Designing a nanobody against a Flavobacteriaceae histidine kinase

The chemical problem at this site was how to cover a helical surface where greasy side chains lay among charged and polar ones. Burying a leucine or phenylalanine usually pays, but burying a neighboring glutamate or lysine costs energy unless it gets a partner to replace the water it loses. The target was a histidine kinase from Flavobacteriaceae, possibly just one domain of it. All the structures were predicted, and every binding outcome was inferred from them without any measurement.

Target sequence: MTEQPNLSYIHQLSGGDKNFEEKLLIVLKHELPEEITQYRKNLKKKEFDAASSNIHKIKHKISILGLEKSYKVAEAYEDELREGNDDRAREFEEILRTMLAFIQQT

Starting nanobody: EVQLVESGGGLVQPGGSLTLSCAASGFIADDYDMAWYRQAPGKKRELVAFIFISGSKYYMDSVKGRFTISRDNAKNSVYLQMNSLRAEDTAVYYCAAPLPRGPGISWGQGTLVTVSS

Modelled complex:
């Protein structure tokens, strides 16, 4: 079964406080597209240390959206990029597209 | 090993102030979202303040304008400045790190804040 974004971790963080959940989602909708844009720019320029730093921020949003397997992929990719290895770039891009689609619909 | 150690709790009169500190070890706190929660006797633990890696901050409605969450990267610490304290702020306050080692919440031991005449 393919892993899908969800709100279960956000519910855990909020303890049922719907106002906080709404505010958290607003922050995600505002910050995630910009973080992804910076990652894509840095990867295209082959600025791998900067791209790795972008992934560091993005992976926390991956976890907030309940994507546990994708978090492990991001964690490995972050380290690999700092060593000059971008082999996971396509796999990571699919994770990003899934996240963006989810937050746009939410 | 990931550890969060809260300090700064105590007894204070209504209208008073306290600063809570959370010393992190085993990870770099500035690289993670951080939060303060509280739990009053007989009540569920509730989120008080949340600070994103980006520096964005959120507060529960009842503490807005009175509480401030902040970071000190040099000390690997997070703070909660509590002003204009009220009796209803009495609780055990917990520092939390939502994701230092993947999905989950890492908790400190808690520090008791009592607001009483």
């Amino acid at each position: 079964m393919t892993e899908q974004p969800n709100l279960s971790y956000i519910h855990q963080l909020s303890g049922g406080d719907k106002n906080f959940e709404e505010k958290l989602l607003i922050v995600l909708k505002h910050e995630l597209p910009e973080e992804i844009t910076q990652y894509r720019k840095n990867l295209k320029k082959k600025e791998f240390d900067a791209a790795s730093s972008n992934i560091h921020k993005i992976k926390h949003k991956i976890s907030i959206l309940g994507l546990e397997k994708s978090y492990k992929v991001a964690e490995a990719y972050e380290d690999e990029l700092r060593e000059g290895n971008d082999d996971r770039a396509r796999e990571f891009e699919e994770i990003l597209r899934t996240m963006l689609a989810f937050i746009q619909q939410t | 090993e990931v550890q969060l150690v809260e300090s700064g709790g105590g007894l204070v009169q209504p209208g008073g102030s306290l600063t809570l500190s959370c010393a992190a070890s085993g990870f770099i706190a500035d690289d993670y979202d951080m939060a303060w929660y509280r739990q009053a006797p007989g009540k569920k633990r509730e989120l008080v303040a949340f600070i994103f890696i980006s520096g964005s901050k959120y507060y529960m409605d009842s503490v807005k304008g009175r509480f401030t969450i902040s970071r000190d990267n040099a000390k690997n610490s997070v703070y909660l400045q509590m002003n204009s304290l009220r009796a209803e702020d009495t609780a055990v306050y917990y520092c939390a790190a939502p994701l230092p080692r993947g999905p989950g919440i890492s908790w400190g031991q808690g520090t008791l804040v009592t607001v009483s005449s």

I number each chain sequentially, without an antibody scheme, and all mutations were in the binder. In the starting model, its framework residues Tyr37 and Leu47 met target Leu13 and Phe20. CDR2 covered target Phe20, Leu24 and Val27 and hydrogen bonded to Glu31, CDR1 lay against target His56 and His60, and CDR3 stretched from target Tyr9 and Leu13 to Glu68.

Trial 1 changed Pro98 to Phe, Leu99 to Tyr and Pro103 to Tyr, all in CDR3, and the way I see it, this was a loss for predicted binding. Phe98 kept the contact with target Leu13, but Tyr99 only grazed target Tyr9 and Ser63, where leucine had packed, and Tyr103 found no lasting partner. Two backbone hydrogen bonds also went, despite some new packing elsewhere. Three large rings may have been too much for the loop, and the starting design stayed.

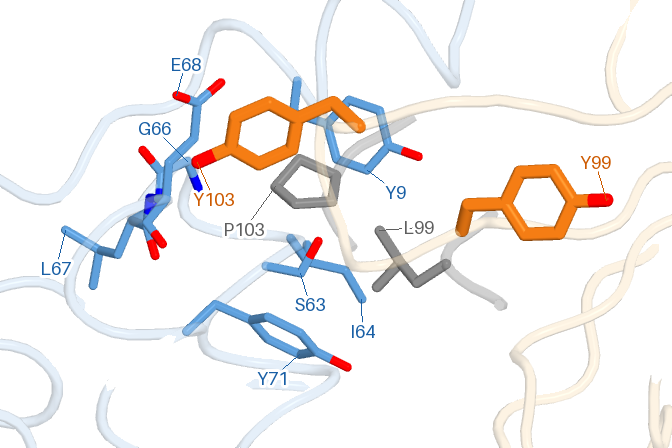
Binder Leu99 to Tyr and Pro103 to Tyr, with old side chains gray, new ones orange, and target residues including Tyr9, Ser63 and Glu68 blue. Here and below, any dashes link polar atoms that lie close in one sampled model; the description keeps to bonds found in a majority of the models.

Trial 2 concerned Phe50 to Lys in CDR2, and predicted binding worsened sharply. The phenylalanine had rested against target Phe20, whereas the lysine variant could not be placed reliably on the target. That left no new contacts to interpret, though putting a charge against a hydrophobic ring was a plausible cause.

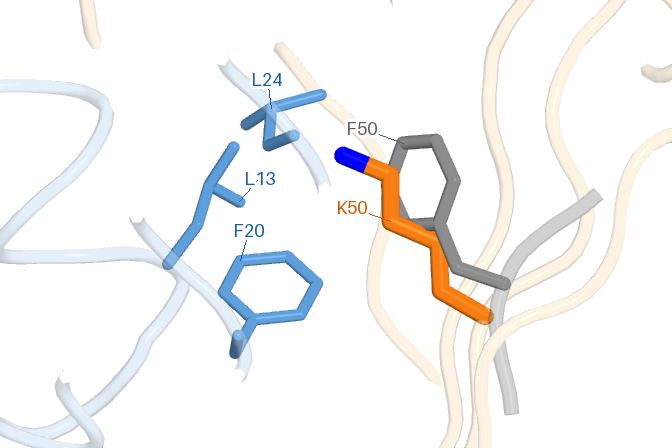
Binder Phe50 to Lys, with target Leu13, Phe20 and Leu24.

Benchmarked against the starting design, the Phe50 to Met variant of trial 3 ranked far lower for predicted binding. Methionine still reached target Phe20, while binder Asp31 lost its backbone hydrogen bond to target His56. Being hydrophobic was apparently not enough here, and I suspect a flexible chain was a poor substitute for a flat, rigid ring.

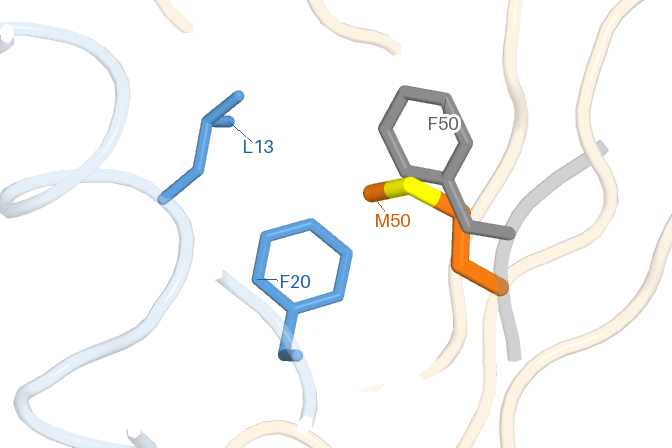
Binder Phe50 to Met, with target Leu13 and Phe20.

In trial 4, the predicted effect of Pro98 to Tyr on binding was negative. Both residues touched target Leu13, and CDR3 gained contact with target Tyr71 and a salt bridge to Glu75. However, binder Leu99 came away from target Tyr9 and Ser63, and the bond to target His56 was lost. The larger residue seemed to rearrange the loop at a net cost.

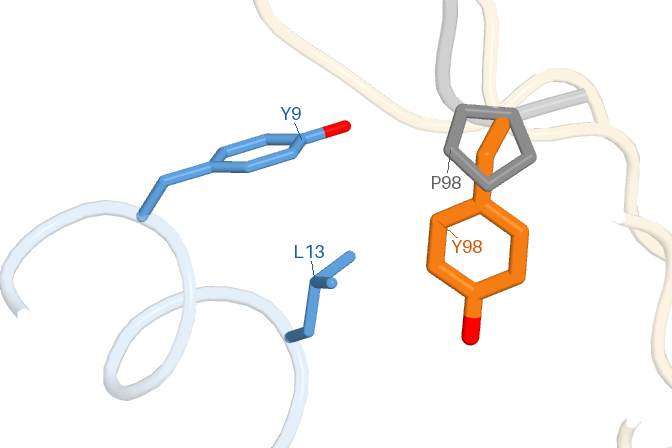
Binder Pro98 to Tyr, with target Tyr9 and Leu13.

Trial 5 paired Ser56 to Ile with Pro103 to Phe, which I read as a gain for predicted binding. In CDR2, Ile56 traded a hydrogen bond to target Glu31 for hydrophobic contact with Val27. In CDR3, where proline had met only target Glu68, Phe103 also reached Ser63, Leu67 and Tyr71, although binder Leu99 lost some packing. Either mutation could have helped by burying more nonpolar surface. Both were carried forward in the best design so far.

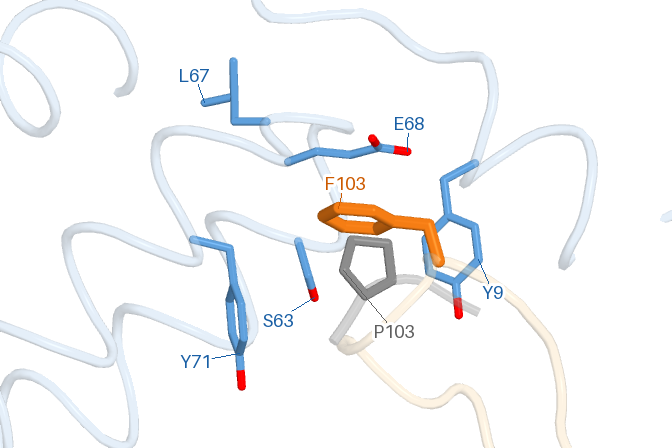
Binder Pro103 to Phe, with target Ser63, Leu67, Glu68 and Tyr71.

Trial 6 brought together Tyr58 to Phe, Pro98 to Asn and Leu99 to Pro, and modelled binding worsened. In CDR2, Phe58 kept the ring's packing but lacked the hydroxyl, losing the hydrogen bonds that Tyr58 by then made to target Asp17 and the Phe20 backbone. Asn98 gained a hydrogen bond to target Tyr9, and Pro99 met target Ser63. The missing hydroxyl was a reasonable suspect, but moving a proline could also have strained CDR3.

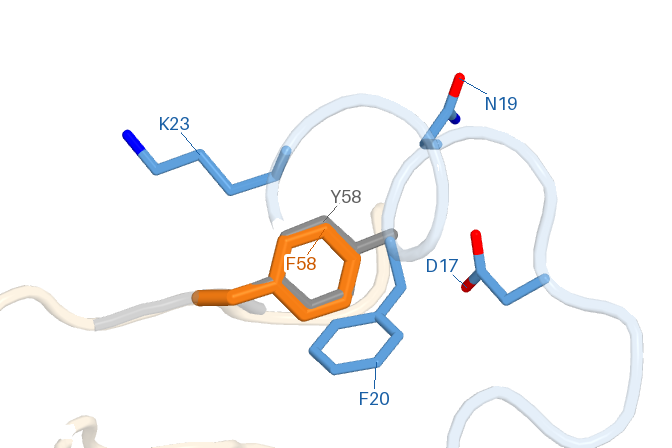
Binder Tyr58 to Phe, with target Asp17, Asn19, Phe20 and Lys23.

Against the best design so far, trial 7, with Asp33 to Leu and Gly104 to Phe, ranked lower for predicted binding. Leu33 in CDR1 settled against target Ile64, which aspartate had only brushed, and Phe104 kept the backbone hydrogen bond to target Tyr9. Binder Leu99 even added another, so the contacts did not explain the loss.

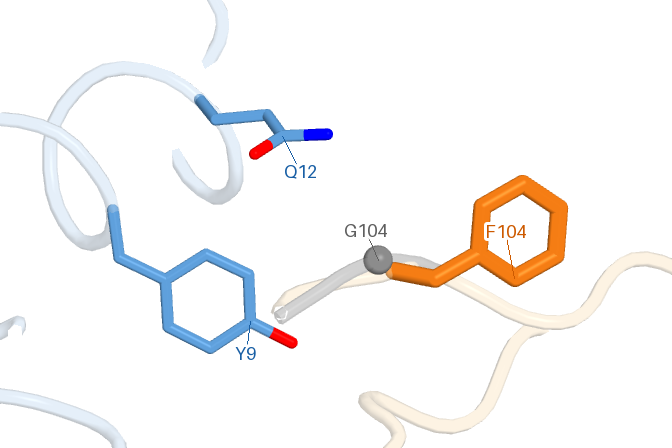
Binder Gly104 to Phe, with target Tyr9 and Gln12.

In trial 8, the computed effect of Phe50 to Thr plus Pro100 to Arg on binding was strongly negative. Threonine still touched target Phe20, while Arg100 exchanged a faint contact with target Tyr71 for nothing stable. Binder Tyr58 lost its packing against target Asp17 and its bond to the Phe20 backbone, and binder Asp33 came close to the like charge of target Glu31. Losing the ring at 50 fitted the earlier results, though arginine may have contributed.

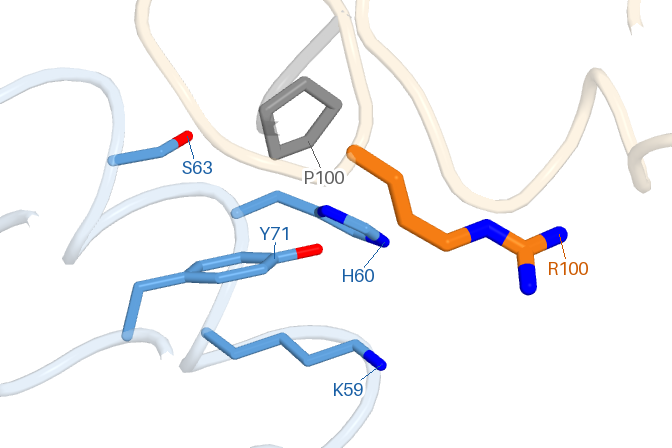
Binder Pro100 to Arg, with target Lys59, His60, Ser63 and Tyr71.

Trial 9 changed Asp31 to Ser and Phe103 to Arg, to my eye a loss for predicted binding. Ser31 lacked the backbone hydrogen bond that aspartate had made to target His60. Arg103 formed a salt bridge with target Glu68 but gave up Ser63, Leu67 and Tyr71. An ion pair may not have repaid that broad packing, even with new backbone bonds from CDR3, but the two mutations could not be separated.

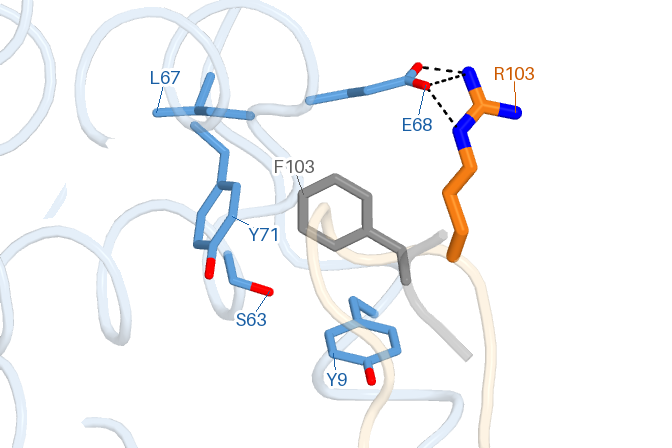
Binder Phe103 to Arg, with target Ser63, Leu67, Glu68 and Tyr71.

Trial 10 concerned Phe52 to Tyr, Ser54 to Asn and Pro98 to Val, and predicted binding fell steeply. The original residues had respectively covered target Leu24 and Val27, hydrogen bonded to Glu31, and leaned on Tyr9 and Leu13. The variant gave no trustworthy model of the complex, so I could not tell which change mattered.

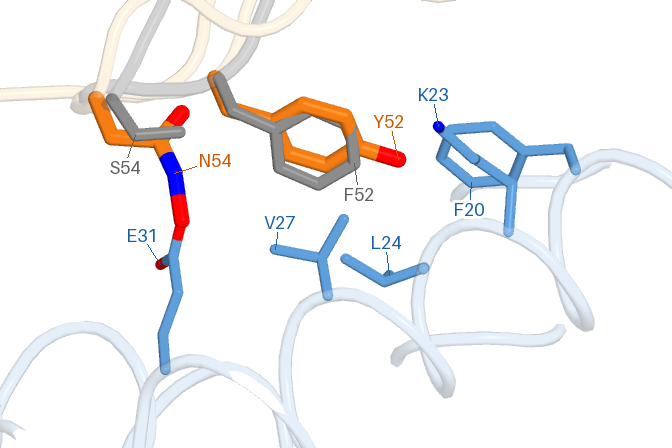
Binder Phe52 to Tyr and Ser54 to Asn, with target Leu24, Val27 and Glu31.

Compared with the best design so far, trial 11, with Asp33 to Glu and Phe52 to His, ranked far lower for predicted binding. Glu33 only skimmed target His60 and Ile64, while His52 kept target Val27 but lost Leu24. Binder Lys64 also ended up near target Lys23, another positive charge. A smaller, more polar ring probably suited this aliphatic patch poorly, though the longer acid may have shared the blame.

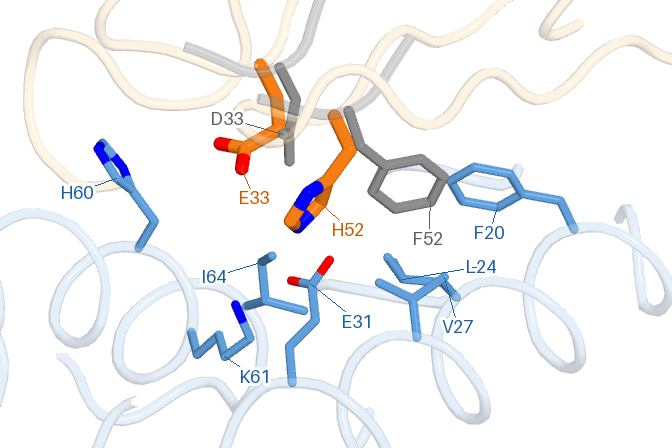
Binder Phe52 to His and Asp33 to Glu, with target Leu24, Val27, His60 and Ile64.

In trial 12, the effect of Asp33 to Asn with Phe50 to Val on modelled binding was strongly negative. Asn33 gained a hydrogen bond to target Tyr9, and Val50 still met target Phe20. Yet binder Tyr58 lost the same contacts as in the threonine variant, which suggested that a short, branched residue at 50 left that tyrosine poorly supported.

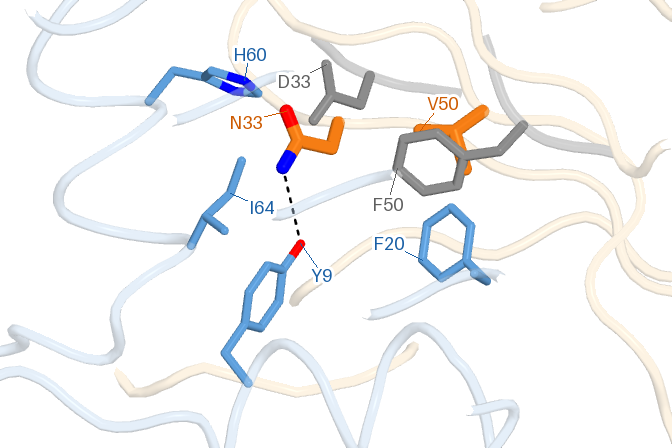
Binder Asp33 to Asn and Phe50 to Val, with target Tyr9, Phe20, His60 and Ile64.

Trial 13 combined Lys57 to Leu and Pro98 to Ala, and as I see it, that was a loss for predicted binding. Position 57 in CDR2 hardly reached target Lys23 either way, while alanine loosened the contact proline had made with target Tyr9 and Leu13. That loosening may have mattered, but so may the swap of a lysine for a greasy residue with little to cover.

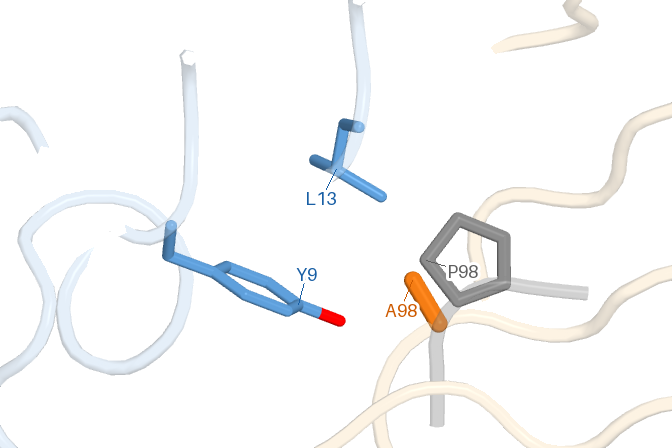
Binder Pro98 to Ala, with target Tyr9 and Leu13.

Trial 14 concerned Leu99 to Ile, and predicted binding held about level. Both isomers made only glancing contact with target Tyr9, so moving the branch point presumably changed little. The mutation was not kept.

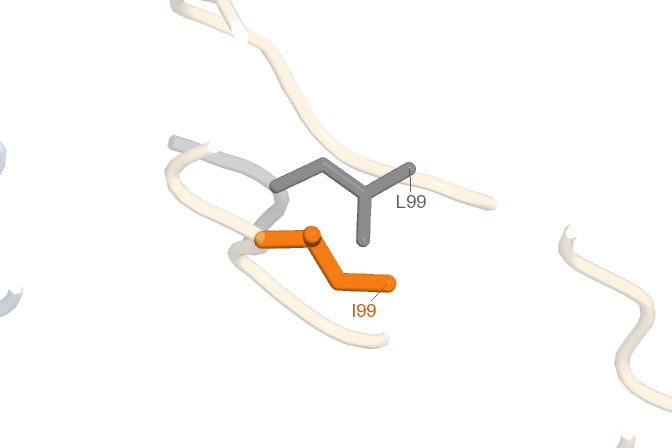
Binder Leu99 to Ile, with no target residue near enough to be drawn.

Benchmarked against the best design so far, Asp33 to Asn alone ranked higher for predicted binding in trial 15 and was kept. Like aspartate, asparagine only brushed target Ile64. The changes appeared in CDR3, where Leu99 gained a backbone hydrogen bond to target Tyr9 and Pro100 met target His60 and bonded through its backbone to Ser63, although Ile105 lost target Gln12. Removing a charge while staying small and polar may have let the loop settle. This result also pointed to Val50 as the problem in trial 12.

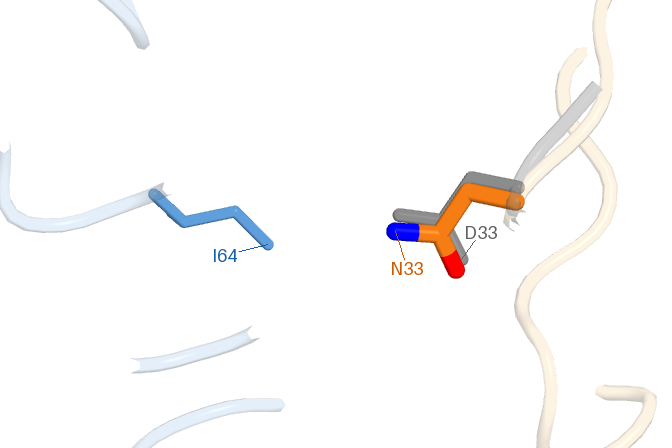
Binder Asp33 to Asn, with target Ile64.

In trial 16, the predicted effect of Phe50 to Trp on binding was roughly neutral. Tryptophan held on to target Phe20 and also reached Leu13, without a clear benefit, so phenylalanine stayed. This was the only tolerated replacement at 50 and the only aromatic one, which supported the idea that the ring mattered.

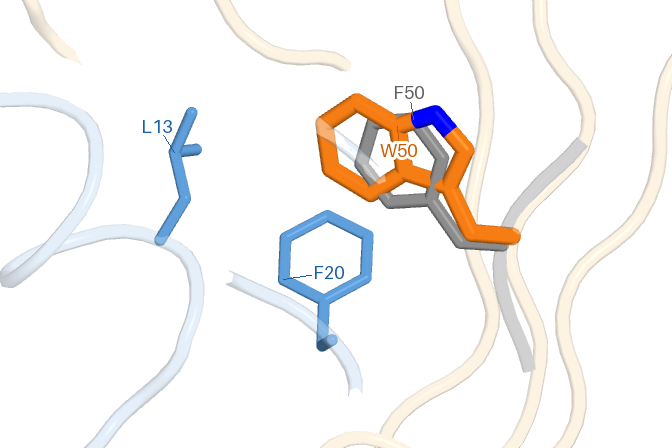
Binder Phe50 to Trp, with target Leu13 and Phe20.

Trial 17 changed Pro98 to Ala, Leu99 to Met and Gly102 to Thr, which I count as a gain for predicted binding. Ala98 eased away from target Leu13, Met99 kept the backbone bond to target Tyr9, and Thr102, like glycine, had no consistent partner. Binder Phe103 firmed up against target Leu67 and Tyr71, while binder Asp31 lost its packing with target His56. Since Ala98 had also appeared in a losing variant, I suspect the benefit depended on the shape of the whole loop. All three mutations were kept.

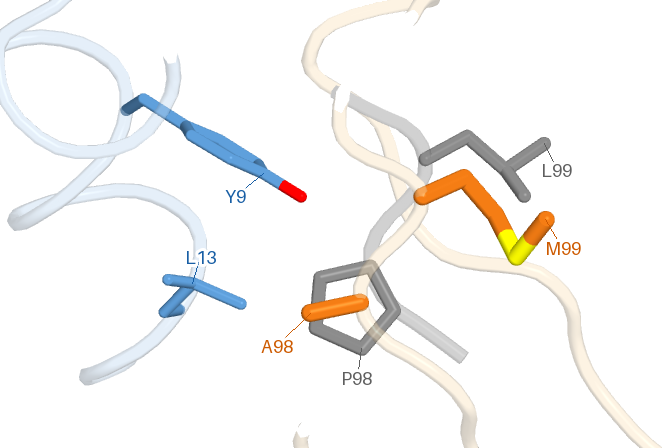
Binder Pro98 to Ala and Leu99 to Met, with target Tyr9 and Leu13.

Trial 18 concerned Ile105 to Leu in CDR3, and computed binding stayed about the same. Either side chain lay against target Leu13, which apparently accepted both shapes. Isoleucine was retained.

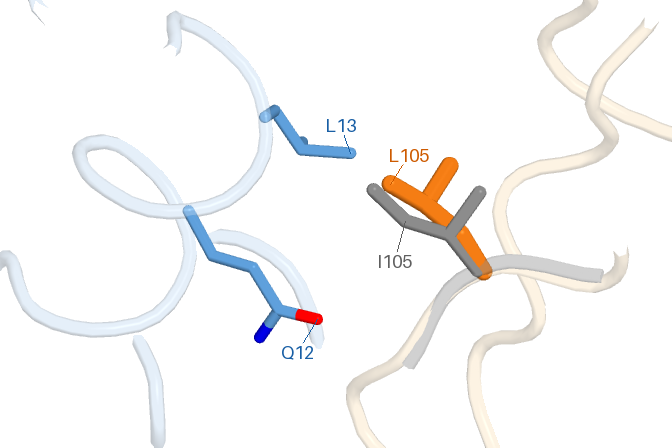
Binder Ile105 to Leu, with target Gln12 and Leu13.

The overall best was the design from trial 17, carrying Asp33 to Asn, Ser56 to Ile, Pro98 to Ala, Leu99 to Met, Gly102 to Thr and Pro103 to Phe. It ranked far above the start for predicted binding, and its interface was modelled with confidence.

Final nanobody: EVQLVESGGGLVQPGGSLTLSCAASGFIADDYNMAWYRQAPGKKRELVAFIFISGIKYYMDSVKGRFTISRDNAKNSVYLQMNSLRAEDTAVYYCAAAMPRTFGISWGQGTLVTVSS

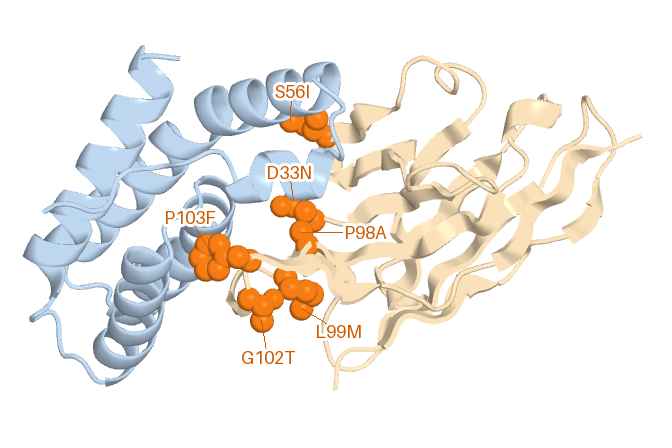
The whole final complex, with the target pale blue, the binder pale orange, and side chains that differ from the start as orange spheres.

For this target, the predictions favored an aromatic core in CDR2: Phe or Trp at binder position 50 against target Phe20 and, less certainly, Phe at 52 against target Leu24 and Val27. They also favored extending that coverage with the pair of Ile56, on target Val27, and Phe103, across target Ser63, Leu67, Glu68 and Tyr71. Either Ile or Leu at 105 served to cover target Leu13. Around this core the final model supplied polar partners, with binder Tyr58 bonding to target Asp17, binder Ser54 to target Glu31, binder Tyr37 to the target Leu13 backbone, and binder Arg101 pairing with target Glu75.

The predictions also preferred neutral Asn to Asp at binder position 33, along with a CDR3 whose backbone could hydrogen bond to target Tyr9 and Ser63. They argued most strongly against nonaromatic residues at 50, plainly against a bulky ring at 98, and, from combined mutations only, against a more polar ring at 52, arginine at 103 or removing the Tyr58 hydroxyl.